The target is an MDR/zinc-dependent alcohol dehydrogenase-like family protein from Xanthomonas euvesicatoria.

Target sequence: MFAVYAKEANVDDPLASVVVGERPEPILQEGWVRVKVTHASLNRHDIFTLRGMTSQEQPIPFPMILGNDAAGVLEDGTPVVLYPVLGSDDWKGDETLDPHWHVISELVPGTMADYVAVPKRNAVPIPHGLSPLHASLLGTRGSRPIARSLPNHG

Starting minibinder sequence: MKILHDLRRLSPDDIRELVAFVRILQEADPKNERQQIIVFVAEPNEDLKKIPNIEVIKLPRTLP

Predicted complex (target, then binder):
């Protein structure tokens, strides 16, 4: 599938690691859904990824599809916007309280591709009358909790 | 798909880096066969004007 991805980390020239090309389609985990991406956003988090910078203990699994915000459609045609914070599969509360929380494109493939796989609860239906473009712009601005992760936040 | 770049609230250094990113994306798909690139700015950007086949939209910084 079409994708914009980081092939490796490059501290000195992060944009040299950008590839506009092809990646495998996502493999669905149990309880995950496949979203056909119609809108994706780039932000500073993607530059950190290209530099190999992560708040996770695990290294970034390169090649990594970039992007943590998107709007798209489910297989049934339901329009959705993605909530970018992922918790553990068995976590029932707020994902930001899960000690193992992460963001799309840190440990799992990002949103800058034809398709993305996310837990069902992360694919939020767009309210009737709200455009996918407007919903994706709100998602871009809603990346505040992700961009404010502290290095010693653990 | 549409790839969106909101530059309205970024530092000058971050704007320069994301504009360079936009150029890389456009050069890799110069006929927009796979992607359409849309950039939101609060102020005109002369480097963006030099990039062909992208859509630049001016919006106020205060708009959500």
């Amino acid at each position: 599938m079409f994708a914009v991805y980081a092939k490796e980390a490059n501290v000195d020239d992060p944009l040299a690691s950008v590839v506009v090309g092809e990646r495998p389609e996502p493999i669905l985990q149990e309880g995950w859904v496949r979203v056909k991406v119609t809108h994706a956003s780039l932000n500073r988090h993607d530059i950190f990824t290209l530099r190999g910078m992560t708040s996770q203990e695990q290294p970034i699994p390169f090649p990594m599809i970039l992007g943590n915000d998107a709007a798209g459609v489910l297989e049934d045609g339901t329009p959705v916007v993605l909530y970018p914070v992922l918790g553990s599969d068995d976590w029932k509360g707020d994902e930001t309280l899960d000690p193992h929380w992460h963001v799309i494109s840190e440990l799992v493939p990002g949103t800058m591709a034809d398709y993305v796989a996310v837990p069902k609860r992360n694919a939020v239906p767009i309210p009737h009358g709200l455009s996918p473009l407007h919903a994706s712009l709100l998602g871009t601005r809603g990346s505040r909790p992700i961009a404010r992760s502290l290095p010693n936040h653990g | 798909m549409k790839i969106l770049h909101d530059l309205r609230r970024l530092s000058p250094d971050d704007i320069r880096e994301l504009v360079a990113f936009v150029r890389i994306l456009q050069e890799a798909d110069p006929k927009n066969e796979r992607q359409q690139i849309i950039v939101f700015v609060a102020e005109p950007n002369e480097d963006l004007k030099k990039i062909p086949n992208i859509e630049v939209i001016k919006l106020p910084r205060t708009l959500p």

All structures and changes in binding described here are computed predictions, not measurements.

## Design 1: Lys2Ile/Asp14Trp

Replacing Lys2 and Asp14 in the binder leaves predicted affinity about the same. Ile2, in the first strand, keeps the backbone hydrogen bonds to target Thr38 and Ala40. In the helix, Trp14 trades a salt bridge with target Arg44 for packing against Arg44, Ile47 and Phe48, changes that may offset each other. The starting design is retained.

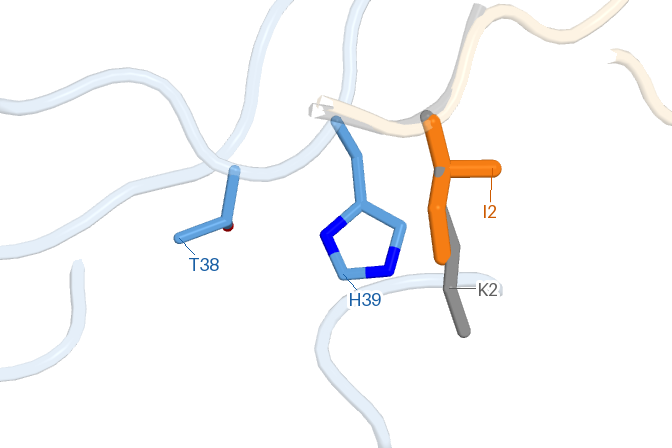
Lys2Ile near target Thr38 and His39, with the old side chain gray, the new one orange and target residues blue. Dashes in these pictures mark polar contacts in a single prediction; only those that persist from model to model count as bonds in the text.

## Design 2: Leu63Tyr

The calculation is indifferent to Leu63Tyr, in the binder's C-terminal tail. Leucine only grazes target Arg141, whereas tyrosine rests against target His134. This new contact brings no evident benefit, and leucine stays.

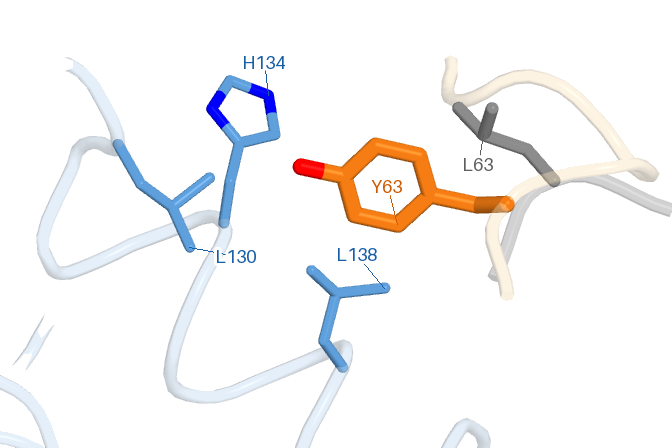
Leu63Tyr near target Leu130, His134 and Leu138, with the old binder overlaid on the new pose.

## Design 3: Leu4Thr

Leu4Thr, in the first strand, is computed to be neutral and is not kept. Threonine gives up packing against target His39 and Leu133, preserves the backbone pairing with Ala40 and Leu42, and adds a hydrogen bond to the Ala40 backbone. A large hydrophobic side chain appears dispensable here.

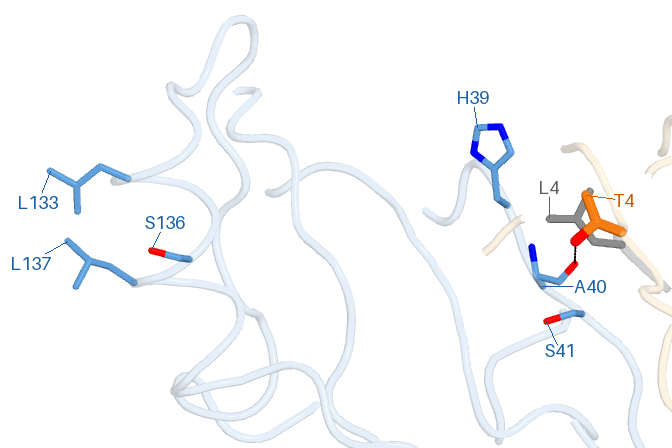
Leu4Thr beside target His39, Ala40, Ser41 and Leu133.

## Design 4: Phe21Trp

Predicted affinity is lower with Phe21Trp. From the binder's helix, Phe21 fills a hydrophobic patch formed by target Leu15, Val18, Leu42, Ile47, Leu50 and Leu66. Tryptophan keeps these neighbors and reaches Asp46, but binder Ile3 loses contact with target Leu42. The larger ring may crowd the site.

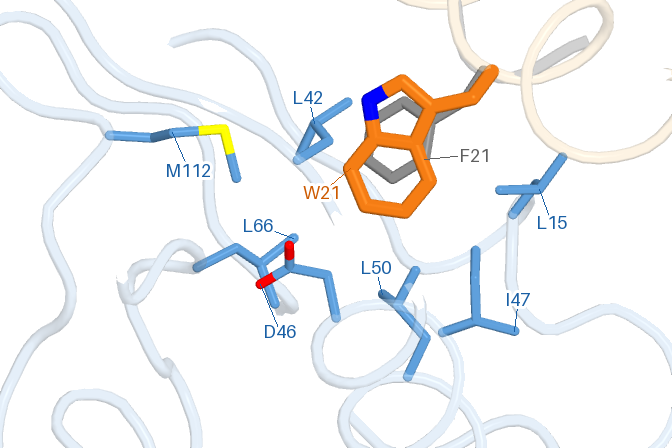
Phe21Trp among target Leu15, Leu42, Asp46, Ile47, Leu50 and Leu66.

## Design 5: Arg34Leu

The loop replacement Arg34Leu is strongly disfavored by the calculation. Arginine lies against target Phe2 and forms a salt bridge with target Glu22. Leucine touches target Phe2 and Val4 but cannot pair with a charge, and binder Gln35 loses its Phe2 contact. The missing salt bridge is a plausible cause.

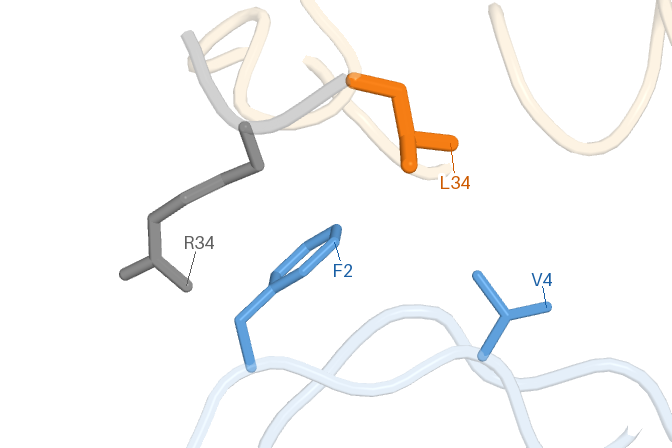
Arg34Leu near target Phe2 and Val4, with the old binder overlaid on the new pose.

## Design 6: Leu4Pro

With Leu4Pro, predicted affinity is much lower, and no reliable bound structure emerges. Proline lacks an amide hydrogen and restricts the backbone, so it probably disrupts the strand pairing that leucine makes with target Ala40 and Leu42.

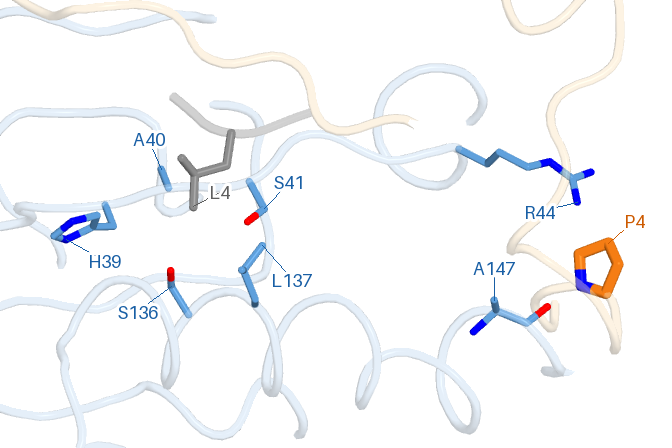
Leu4Pro overlaid on the earlier design's pose, near target His39, Ala40 and Ser41.

## Design 7: Gln35Met

Gln35Met, in the binder's second strand, is computed to be favorable and gives the best design so far. Both residues contact target Phe2, but nonpolar methionine may suit the aromatic ring better than an amide does. Elsewhere, binder His5 gains a hydrogen bond to the target Leu42 backbone and binder Leu10 reaches target Arg44, while binder Leu4 leaves target His39.

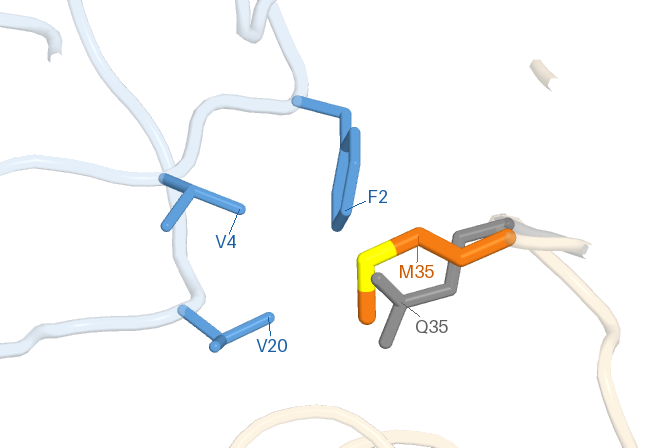
Gln35Met beside target Phe2, Val4 and Val20.

## Design 8: Leu4Pro/Met35Tyr

Leu4Pro/Met35Tyr lowers predicted affinity relative to design 7. Pro4 packs along the target and keeps the backbone hydrogen bond to Leu42, but loses the one to Ala40. Tyr35, like methionine, contacts target Phe2. Design 6 makes proline the likelier cause, although the tyrosine is not tested alone.

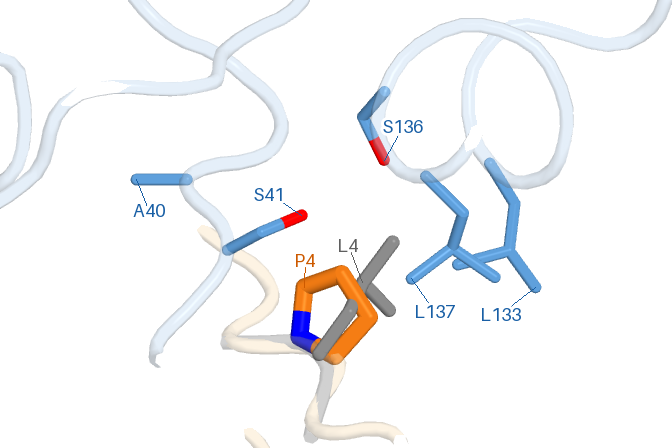
Leu4Pro beside target Ala40, Ser41, Leu133 and Leu137.

## Design 9: Glu17Ile

Predicted affinity is essentially unchanged by Glu17Ile, in the helix. Isoleucine stays against target Ile47 and adds contact with Leu15, but gives up the salt bridge to Arg51. Design 7 remains the best design so far.

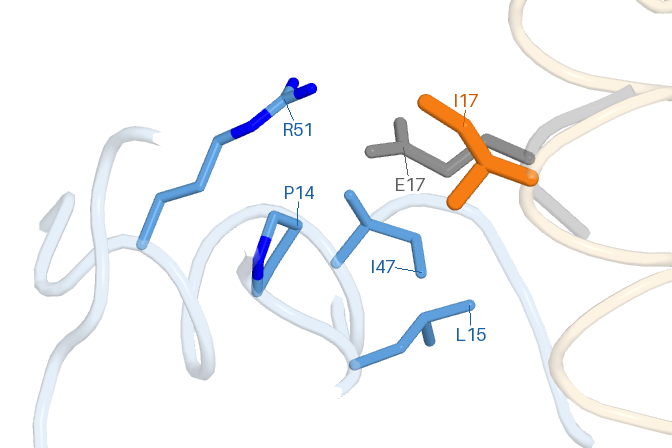
Glu17Ile near target Pro14, Leu15, Ile47 and Arg51.

## Design 10: Glu17Leu

Glu17Leu is likewise neutral in the calculation, and glutamate stays. Leucine contacts only target Ile47, losing the Arg51 salt bridge without reaching Leu15. That bridge therefore seems to contribute little, perhaps because water competes for the charges.

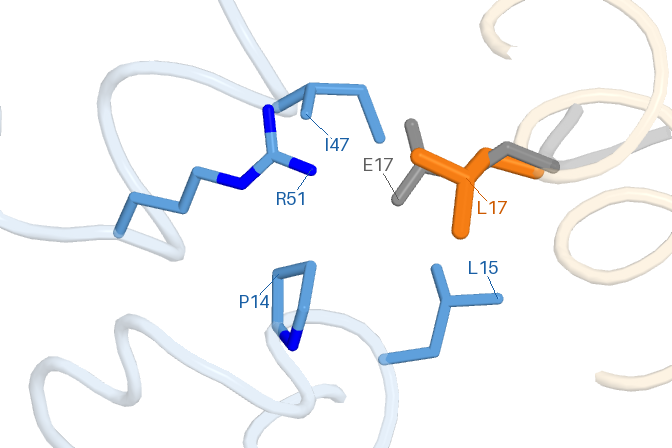
Glu17Leu near target Pro14, Leu15, Ile47 and Arg51.

## Design 11: Leu18His/Ala28Gly

The calculation favors Leu18His/Ala28Gly, both in the helix, and this becomes the best design so far. Leu18 contacts target Ile47, whereas histidine lies against Asn43 and Arg44, polar neighbors that may suit its ring. Gly28 gives up most of alanine's contact with target Val20, while binder Leu25 gains contact with target Leu42. Neither replacement can be credited separately.

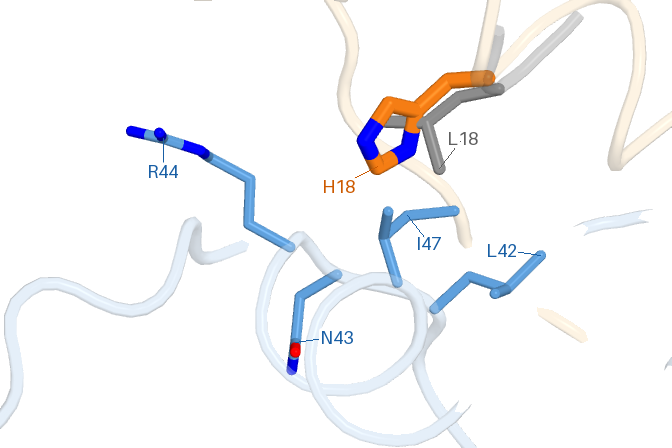
Leu18His near target Leu42, Asn43, Arg44 and Ile47.

## Design 12: Leu4Asn/His5Val/Ile15Arg

Predicted affinity is higher with Leu4Asn/His5Val/Ile15Arg, which succeeds design 11 as the best design so far. Asn4 preserves the strand pairing but no longer touches target Leu133. Val5, a residue well suited to strands, packs against target Leu42 without histidine's hydrogen bond. Helix position 15 has no consistent target contact before or after. Binder Arg34 gains a salt bridge with target Asp114, and binder His18 reaches target Leu42. These indirect changes may contribute, but the contacts do not single out a cause.

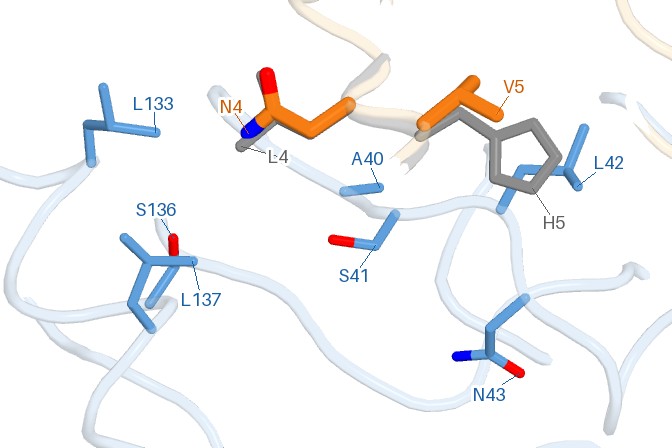
Leu4Asn/His5Val along target Ala40, Ser41, Leu42 and Asn43.

## Design 13: Val5Trp/Glu17Val/Arg34Ile

Val5Trp/Glu17Val/Arg34Ile is computed to be unfavorable relative to design 12. Trp5 still contacts target Leu42, but Val17 and Ile34 lose the salt bridges to target Arg51 and Asp114, respectively. Binder Phe21 also loses contact with target Ile47 and Leu50. Earlier single replacements point toward position 34 more than 17, though the bulky Trp5 may share responsibility.

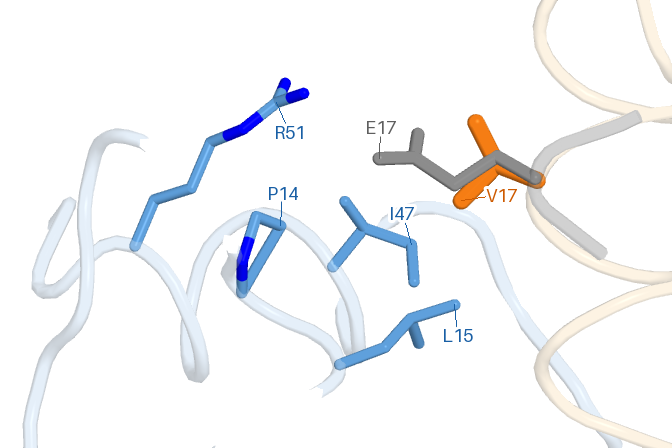
Glu17Val near target Pro14, Leu15, Ile47 and Arg51.

## Design 14: Ile3Leu/Asp14Asn/Met35Ile

Ile3Leu/Asp14Asn/Met35Ile makes no clear difference to predicted affinity and is not kept. Leu3 packs against target Ala40, Ser41 and Met112, where isoleucine makes only marginal contact. Asn14 loses the salt bridge to target Arg44, and Ile35 maintains contact with target Phe2. The effects may be small or may cancel.

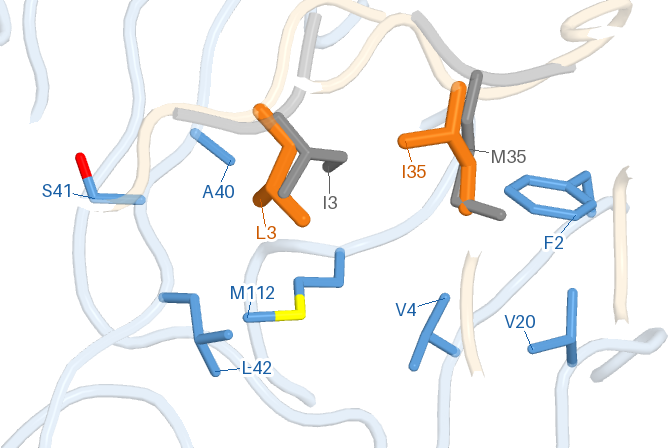
Ile3Leu/Met35Ile with target Phe2, Ala40, Ser41 and Met112.

## Design 15: Asp14Glu/His18Asp/Phe21Arg

Asp14Glu/His18Asp/Phe21Arg is neither favored nor disfavored by the calculation, so design 12 stands. Glu14 keeps the salt bridge to target Arg44, and Asp18 trades histidine's packing for a bridge to the same residue. Arg21 loses contact with target Val18 and Leu50, but pairs with Asp46 and hydrogen-bonds to the Asn43 backbone. It also approaches target Arg44, a repulsion that the nearby binder acids may soften. This polar network appears to compensate for the lost packing.

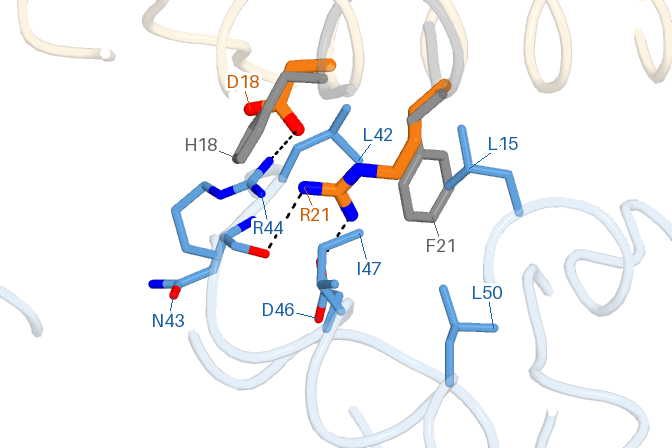
Phe21Arg/His18Asp near target Leu42, Asn43, Arg44, Asp46 and Ile47.

## Design 16: Asp14Ser

Asp14Ser leaves predicted affinity where it was and is not kept. Serine loses the salt bridge to target Arg44 and scarcely reaches that residue. Consistent with designs 1 and 14, a charge at this position appears optional.

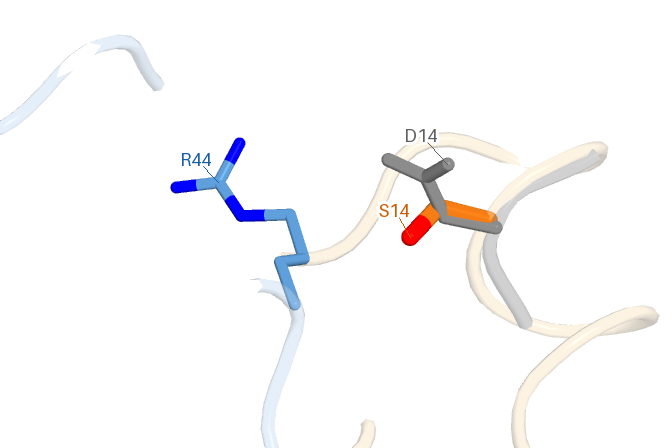
Asp14Ser beside target Arg44.

## Final design and target preferences

Design 12 is the best overall, with much higher predicted affinity than the starting design and a confidently modelled interface. It carries Leu4Asn, His5Val, Ile15Arg, Leu18His, Ala28Gly and Gln35Met.

Final sequence: MKINVDLRRLSPDDRREHVAFVRILQEGDPKNERMQIIVFVAEPNEDLKKIPNIEVIKLPRTLP

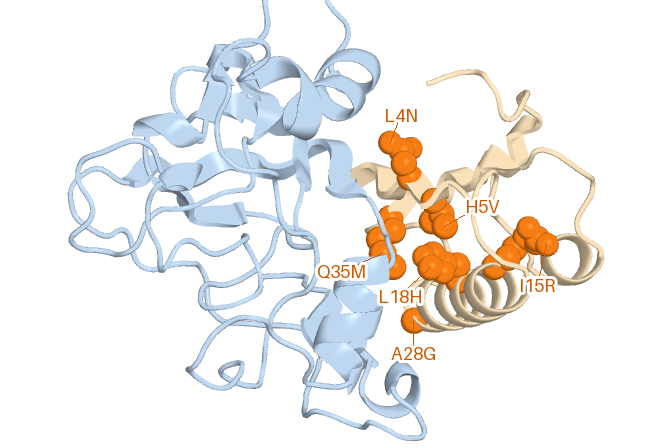
The final complex, with the target pale blue, the binder pale orange and side chains that differ from the start as orange spheres.

The predictions favor a binder whose first strand pairs, through positions 2 and 4, with the backbone of target Thr38, Ala40 and Leu42. Position 4 accepts leucine, threonine or asparagine, but proline should be avoided. Beside this pairing, binder Met1 packs against target Phe2 and Met112, and Val5 against target Leu42.

On the helix, phenylalanine at position 21 suits the hydrophobic patch around target Leu15, Val18, Leu42, Ile47 and Leu50, flanked by binder Ile24 and Leu25. Tryptophan at 21 is disfavored, and arginine is tolerated in the one design that also supplies acids at 14 and 18. Histidine at 18, facing target Asn43 and Arg44, is favored in combination with Gly28.

Near target Phe2, the predictions favor methionine at binder position 35 and arginine at 34, within reach of target Glu22 or Asp114. Aliphatic replacements of that arginine are best avoided. By contrast, the salt bridges from binder positions 14 and 17 can each be removed with little predicted effect.